A tryptophan on a loop of the target marked one side of the binding site, which also took in a short helix, several strands and nearby loops. The target was a Roseicella proteinase inhibitor I42 chagasin domain-containing protein, possibly just one domain of it, and the binder was a 94-residue minibinder. All structures and outcomes here were predicted by computation, and none was checked by experiment.

Target sequence: MKRRAVLLHTMAAAALGVAGCGAAEAPRMVVVSPEQDGASIALRIGERLRLRLPAQLGTGYSWAPDPAPRLLRPTGQQVEAPERTRPGGTETQVFDFTAAATGRETLQLAYRRPWEPGTPARRFRLQVEIAP

Starting binder sequence: MKAFKLFKLIESYDFSFTNDKARVYEYKGYIVYIQAFPQFEEEKEPRVFFAKTLQRKNDPKPIGPFGPVLVRLEEVSEEEVYEKLLKEIYEYIK

Here is the predicted structure of the unmutated complex.
């Protein structure tokens, strides 16, 4: 039997190679990729969702929630680009949410040029179930 | 003469949920789109990612995507960024 576990402010010590910090870990984050279009996920109140979507922002197209979610609260957004940028390259739009109310909703995002009305070029949909 | 004054701003958009912005400029048969994507992450200093697109008027095909720019607004104003991006496009098309 071997626990290696161990405390963190401790623990280069008896606990064995695990960077163990006590109970103060960050809330769980579910990371969602483009391949999960149409999928379902489950969260508890306070847990986080990070959605990563590819975009060619130099074309004028970008992702945005449409409509805005009701149970998920937006807590961040970022654009990640390759360290070496190239003309015509692909960026990643990152959307962060926190589960703020219980229930079910479909998170929907649209990929469009914001100044062009009509049907978006793409949609992304995610079924989200939020429990206490 | 500043290149920013040569481009006519024809539309501006503010998107309340994301705080993204877009501006549409025109100059001598060209259309320029500049999008600003505010970045929010865990109470870090405000940064904005800018992307720009150039095309000919009435032709949706982009002539040349330009590299994106990440800007810390503590160092420059947002308007200074728009001026710089338009100057880069002007240098490309002149």
């Amino acid at each position: 039997m071997k626990r290696r576990a161990v405390l963190l402010h401790t623990m280069a010590a008896a606990a064995l190679g695990v960077a163990g910090c006590g109970a103060a870990e960050a809330p769980r984050m579910v990371v969602v990729s483009p391949e999960q279009d149409g999928a379902s996920i489950a969260l508890r109140i306070g847990e986080r969702l990070r959605l990563r979507l590819p975009a060619q922002l130099g074309t004028g197209y970008s992702w945005a929630p449409d409509p805005a979610p009701r149970l998920l609260r937006p807590t961040g957004q970022q654009v990640e680009a390759p360290e070496r940028t190239r003309p015509g390259g692909t960026e990643t739009q990152v959307f962060d949410f926190t589960a703020a109310a219980t229930g079910r909703e479909t998170l929907q995002l649209a990929y469009r040029r914001p100044w062009e009305p009509g049907t978006p070029a793409r949609r992304f949909r995610l079924q989200v179930e939020i429990a206490p | 003469m500043k290149a920013f004054k040569l481009f006519k701003l024809i539309e501006s958009y503010d998107f309340s949920f994301t705080n993204d912005k877009a501006r549409v400029y025109e100059y001598k048969g060209y259309i320029v789109y500049i999008q600003a994507f505010p970045q929010f992450e865990e109470e870090k200093e405000p940064r904005v990612f800018f992307a720009k697109t150039l095309q000919r008027k009435n032709d949706p095909k982009p002539i040349g995507p330009f590299g994106p720019v990440l800007v810390r607004l503590e160092e420059v104003s947002e308007e200074e960024v728009y001026e710089k991006l338009l100057k880069e496009i002007y240098e490309y098309i002149k």

In the starting model, binder Tyr13, Ala22, Tyr33 and Gln35 gathered around that tryptophan, Trp115. Binder Phe37, Phe49, Ala51 and Thr53 met the target helix formed by Leu57, Gly58 and Thr59, while binder residues 38 to 41 ran along the target strand from Gly76 to Val79. This design served as the current lead at the outset, and every mutation was made in the binder.

Pro68Ile left predicted affinity about the same. This loop position traded the proline's contact with target Thr85 for one with target Glu91, and the backbone of binder Pro60 gained a hydrogen bond to target Arg113. The exchange brought no clear benefit and was not kept.

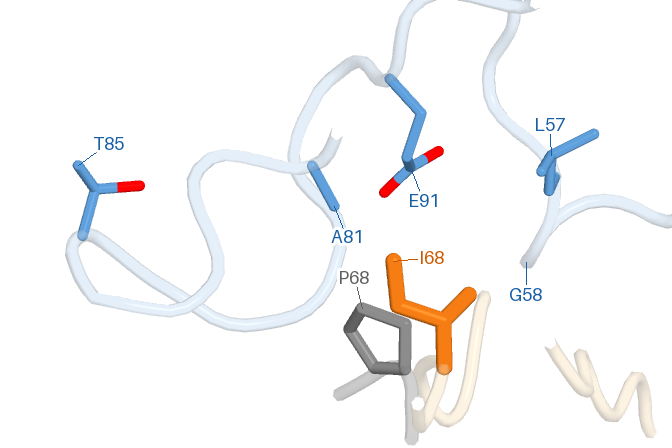
Pro68Ile is shown with the old side chain in gray and the new one in orange, and target residues including Thr85 and Glu91 in blue. Dashes in these pictures mark polar contacts in a single prediction; the description keeps to bonds found in a majority of the models.

A variant combining Phe15Tyr, Phe49Ile and Thr53Phe came out far behind in the prediction. All three were strand positions: Phe15 had rested on target Pro114, Phe49 had covered target Leu57, Val79 and Ala81, and Thr53 had hydrogen-bonded to the target backbone at Gly58 and Gly60. The variant could not be placed reliably on the target. Losing the threonine hydroxyl or the broad ring at 49 may have hurt, but the effects could not be separated.

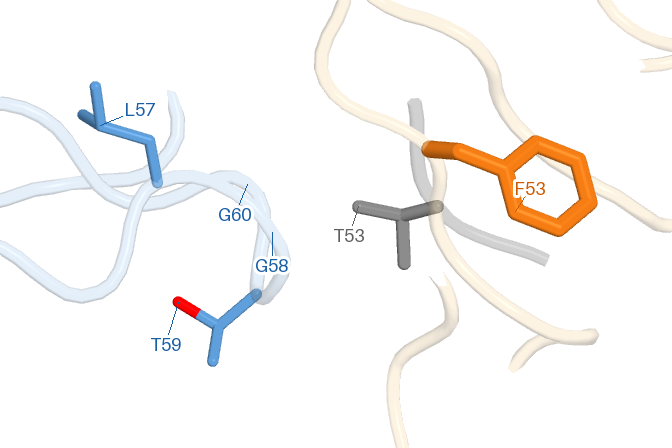
Thr53Phe is shown with target Leu57, Gly58, Thr59 and Gly60.

With Phe40Gln, Ala51Leu and Thr53Tyr, the modelled interaction got much weaker. Binder Phe40 had lain against target Gly76 and Gln77, and binder Ala51 against target Leu57. No dependable complex emerged. Enlarging two neighbours on the strand facing the target helix could have crowded it, although the loop mutation may also have contributed.

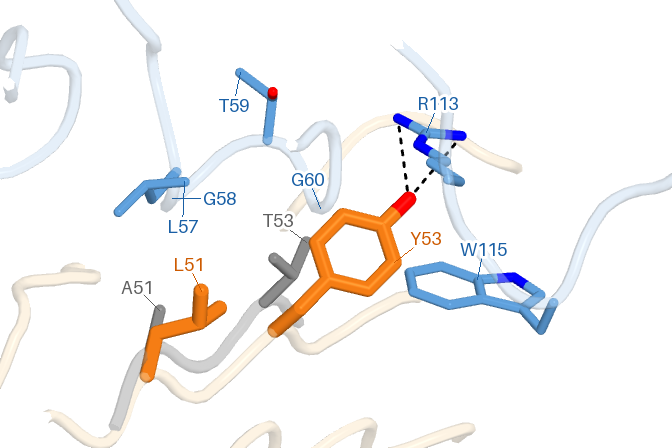
Thr53Tyr and Ala51Leu appear with target Leu57 through Gly60, Arg113 and Trp115.

Tyr13Asp decreased predicted affinity. The tyrosine, on the binder's first strand, had leaned on target Trp115, whereas the aspartate made no lasting contact. Binder Ala22 also lost touch with the tryptophan. New hydrogen bonds from binder Tyr33 to Trp115 and from the Pro60 backbone to target Arg113 apparently did not make up for the lost cover on the indole ring.

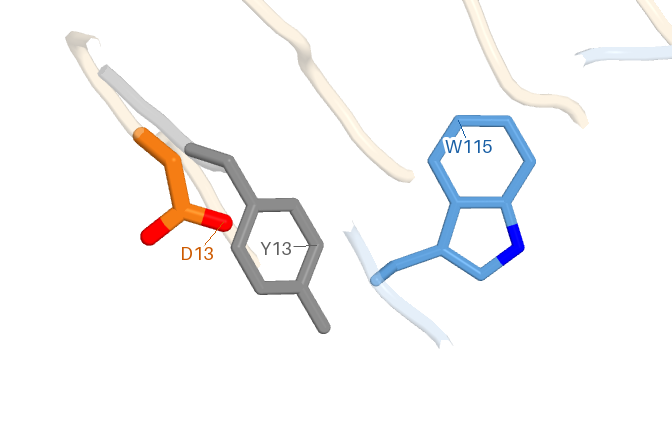
Tyr13Asp is shown with target Trp115.

Phe37Tyr alone made the modelled interaction far weaker. From the binder's third strand, the phenylalanine had nestled against target Leu57, Ser62 and Val79. The tyrosine variant had no trustworthy placement, so the cause was uncertain, but this largely nonpolar patch probably offered an added hydroxyl neither room nor a well-placed partner.

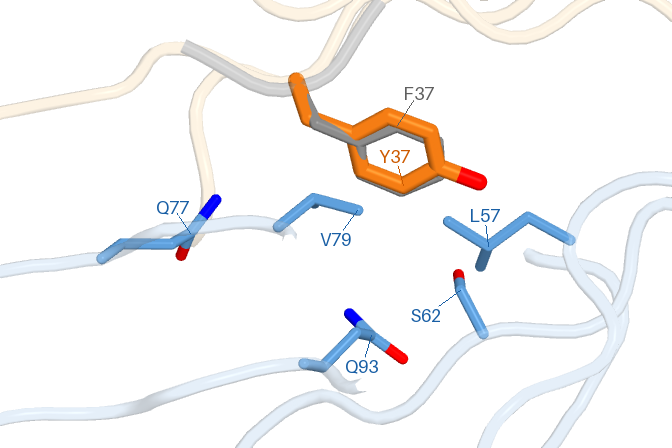
Phe37Tyr is shown among target Leu57, Ser62, Gln77, Val79 and Gln93.

Predicted affinity decreased sharply with Ala22Tyr, Phe40Asn and Pro65Ile. The original residues had touched separate parts of the target: Trp115, the Gly76 and Gln77 pair, and Pro87, respectively. A tyrosine might have been too large beside the tryptophan, but without a credible model of the complex no single mutation could be blamed.

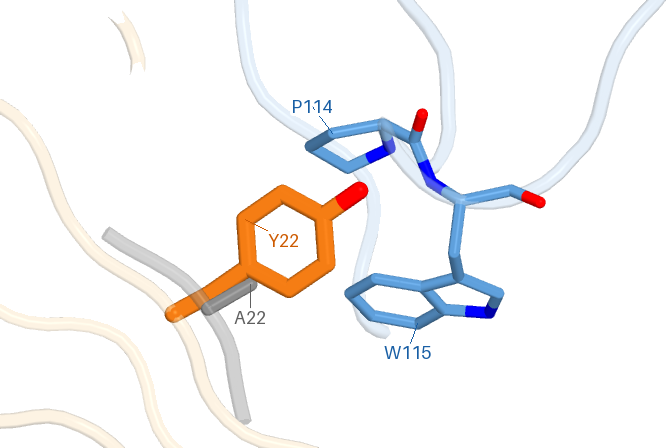
Ala22Tyr is shown with target Pro114 and Trp115, with the variant laid onto the earlier design's pose.

Gln35Leu, Gln39Ala and Thr53His together also came out far behind in the prediction. The binder's glutamines had hydrogen-bonded to target Ser62 and the Val79 backbone, respectively. Their nonpolar replacements could not, and Leu35 settled on target Pro114 while Ala39 only grazed target Gln77 and Gln78. Binder His53 still bonded to the helix backbone, but binder Phe49 lost target Leu57 and Ala81. Both polar and nonpolar losses may have counted, and the starting design remained the current lead.

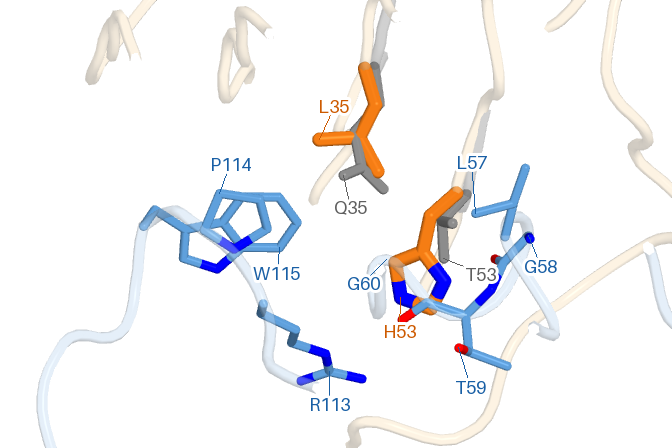
Thr53His and Gln35Leu appear with target Leu57 through Gly60 and Arg113 through Trp115.

Ala22Val, Tyr33His and Gln55Arg increased predicted affinity, and this variant became the current lead. On adjacent binder strands, Val22 and His33 both kept their predecessors' contact with target Trp115, and the histidine added a hydrogen bond to it. Binder Gln55 had only brushed target Arg113, and Arg55 found no stable partner. A better fit around the indole, with more nonpolar surface from valine and a polar partner in histidine, was a plausible explanation, though the mutations were not introduced separately.

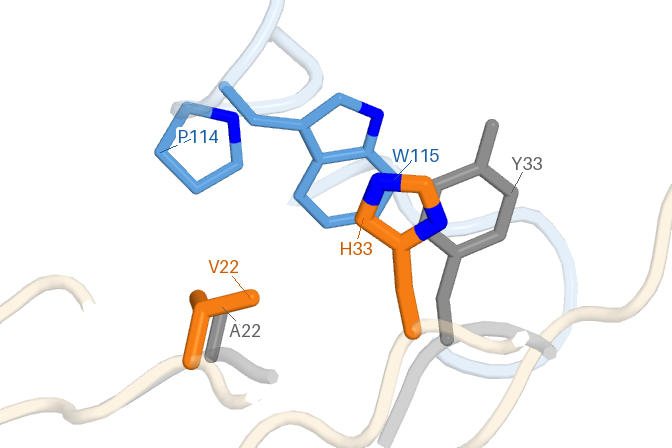
Tyr33His and Ala22Val are shown with target Pro114 and Trp115.

Phe17Tyr came out level with the new lead in the prediction and was not retained. Either ring, projecting from a binder loop, lay against target Pro65, Ala68, Pro69 and Pro74. Unlike position 37, this one seemed to have space for a hydroxyl.

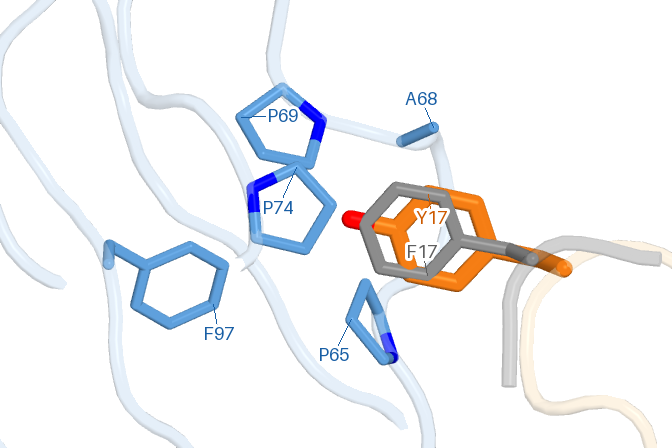
Phe17Tyr is shown with target Pro65, Ala68, Pro69, Pro74 and Phe97.

The modelled interaction got weaker with Glu41Thr, Ala51Arg and Pro62Gly. Binder Arg51 stayed against target Leu57 and formed a salt bridge with target Glu91. In the binder's loops, however, Thr41 lacked the hydrogen bond that Glu41 made to target Gln78 in the current lead, and Gly62 lost the proline's contact with target Arg113. Those losses, the flexibility of glycine or the bulk of arginine may have outweighed the new charge pair.

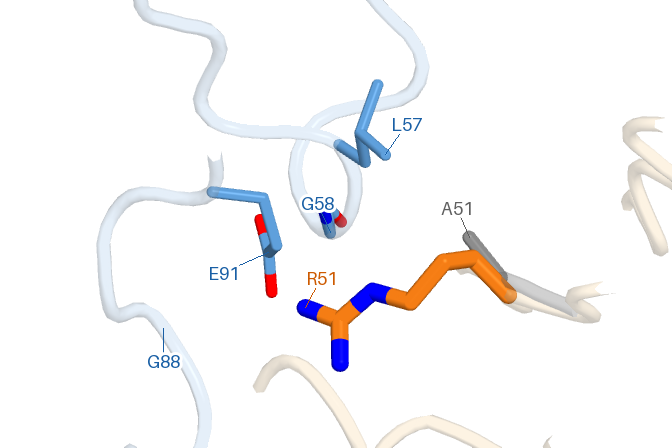
Ala51Arg is shown with target Leu57, Gly58, Gly88 and Glu91.

Phe40Ile made the modelled interaction stronger and was carried into the current lead. The isoleucine gave up a contact with target Thr75 but stayed against Gly76 and Gln77, preserving the main-chain hydrogen bond with the latter. Elsewhere, binder Phe17 reached target Phe97 and binder Val22 reached target Pro114, while binder Glu41 lost its hydrogen bond to target Gln78. The smaller, branched side chain perhaps let the whole binder settle more snugly.

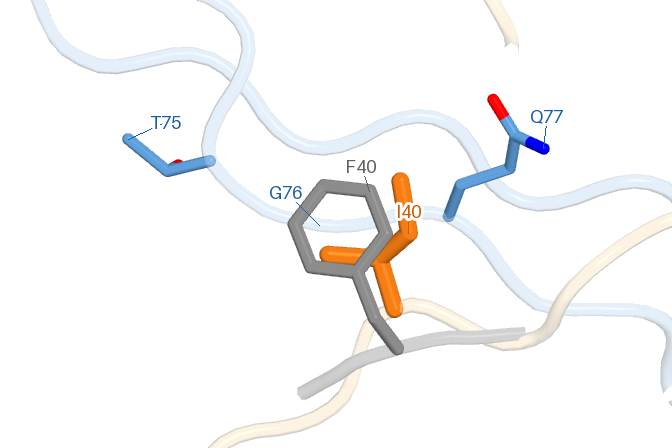
Phe40Ile is shown with target Thr75, Gly76 and Gln77.

Lys2Glu, Asp20Asn and Pro62Val made no appreciable difference to predicted affinity and were dropped. Position 2, in the binder's first helix, had no persistent target contact in either form. Binder Asn20 hydrogen-bonded to target Gln77 as the aspartate had, suggesting that the charge was dispensable, and position 62 only skimmed the target before and after. Binder Gln35 gained a hydrogen bond to target Ser62 and traded packing against Gly60 for Pro114.

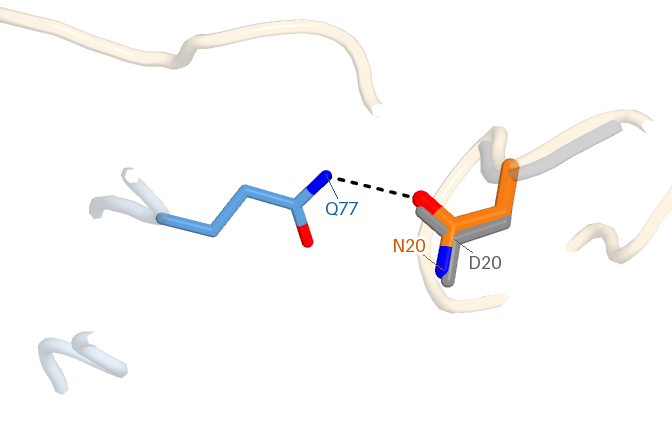
Asp20Asn is shown with target Gln77.

The modelled interaction was likewise about unchanged by Val69Ile, so the current lead stood. Neither side chain, on the binder's fifth strand, engaged the target consistently.

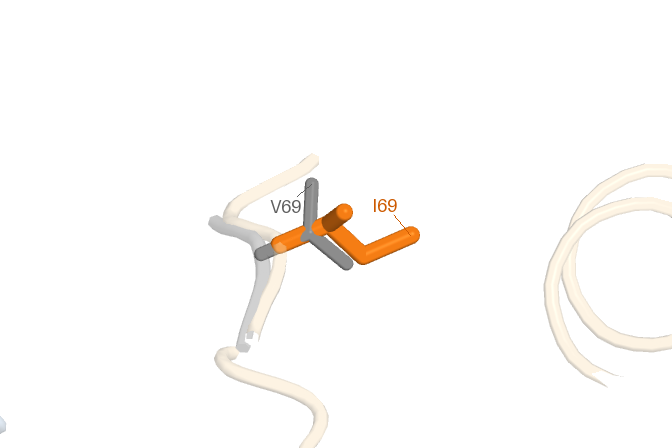
Val69Ile is shown with no target residue close enough to be drawn.

Thr53Val came out behind in the prediction. In the current lead the threonine lay against target Thr59, whereas the valine contacted Trp115. Binder Arg55 and Pro60 also met the tryptophan, while binder Tyr13 and Val22 lost it. Valine is nearly the same size as threonine, so the hydroxyl seemed to matter for seating the binder. The contacts did not show how, since the threonine's original hydrogen bonds were already absent from the current lead.

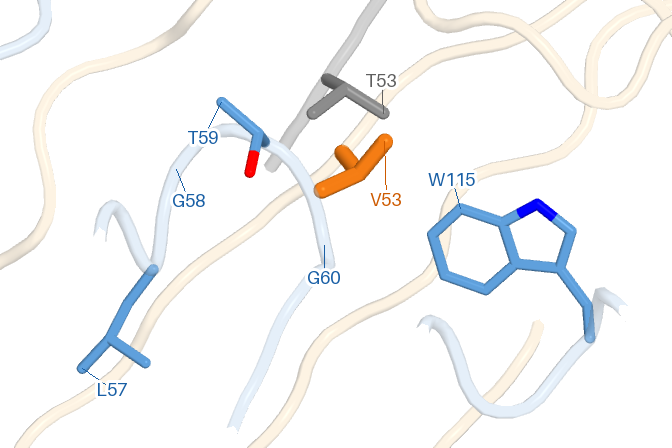
Thr53Val appears with target Leu57 through Gly60 and Trp115.

Predicted affinity decreased with His33Ser. The serine still touched target Trp115 but no longer hydrogen-bonded to it. Binder Val24 gained contact with the tryptophan, but binder Phe17 and Pro65 lost target Phe97 and Pro87, respectively, and binder Arg55 came near the like charge of target Arg113. This single mutation supported a role for the histidine, probably through its reach and hydrogen bond.

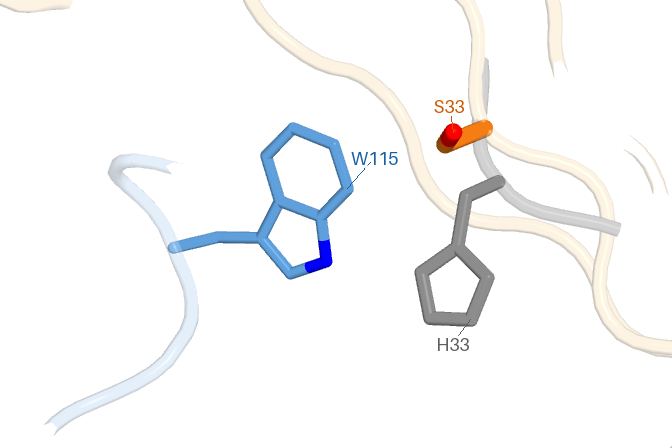
His33Ser is shown with target Trp115.

Combining Gln35Met, Thr53Val and Pro62Val made the modelled interaction much weaker. Binder Gln35 had touched target Trp115 and hydrogen-bonded to the Gly60 backbone, a bond methionine was ill suited to replace. Binder Thr53 had rested on target Thr59, and Pro62 had made only glancing contact with target Arg113. The new complex was too uncertain to interpret, but the setback exceeded that of Thr53Val alone, which made the missing amide a reasonable suspect.

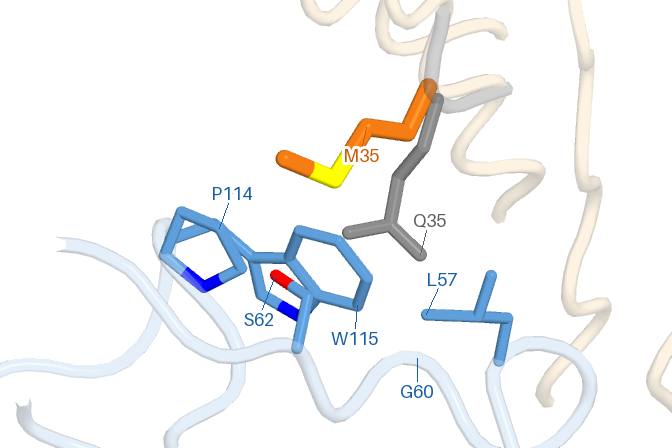
Gln35Met is shown with target Leu57, Gly60, Ser62, Pro114 and Trp115, with the variant laid onto the earlier design's pose.

Val22Met, His33Trp and Phe49Trp came out far behind in the prediction. Binder Met22 kept target Pro114 but lost Trp115, while binder Trp33 touched both without the histidine's hydrogen bond. Binder Trp49 held target Val79, Ala81 and Glu91 but lost Leu57. Binder Tyr13 also parted from Trp115, and binder Gln35 from target Gly60, as though the larger side chains had together pushed their neighbours out of place.

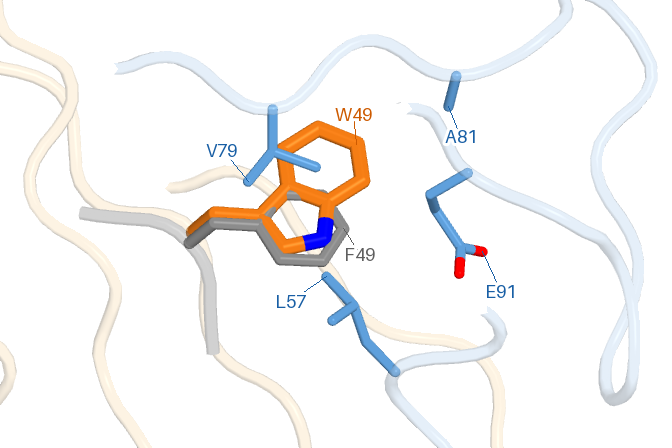
Phe49Trp is shown with target Leu57, Val79, Ala81 and Glu91.

The best design therefore carried Ala22Val, Tyr33His, Phe40Ile and Gln55Arg. It came out far ahead of the starting binder in the prediction, with a confidently modelled interface.

Final binder sequence: MKAFKLFKLIESYDFSFTNDKVRVYEYKGYIVHIQAFPQIEEEKEPRVFFAKTLRRKNDPKPIGPFGPVLVRLEEVSEEEVYEKLLKEIYEYIK

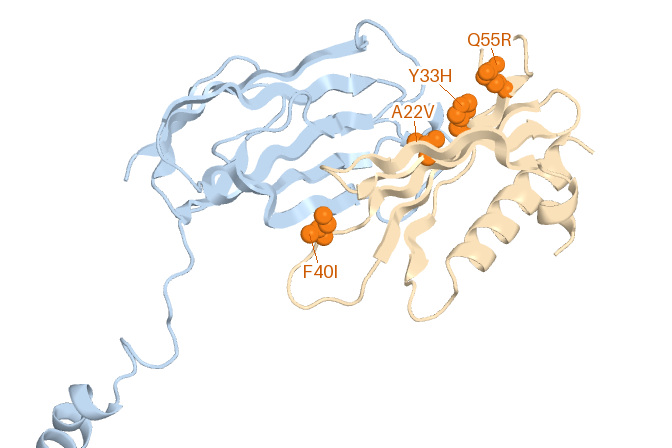
The whole final complex is shown with the target in pale blue, the binder in pale orange and the side chains that differ from the start as orange spheres.

The predictions favored a binder that fitted closely around target Trp115 and Pro114, with aromatic rings at 13 and 15, a compact valine at 22, and hydrogen-bonding histidine and glutamine at 33 and 35. Over target Leu57 and Val79 they preferred phenylalanine to tyrosine at binder position 37, and beside the target helix they preferred threonine at 53. Binder Phe49 and Ala51 also looked worth keeping, although they were changed only in combinations. Along the target strand at Gln77, isoleucine was favored over phenylalanine at binder position 40, with the backbone hydrogen bond intact, while positions 2, 17, 20, 68 and 69 tolerated the mutations tried. The predictions argued against replacing the rings at 13 or 33 with short polar side chains, adding a hydroxyl at 37 or removing the one at 53, and, less certainly, against giving up the amide at 35 or crowding the target's tryptophan and helix with bulkier residues.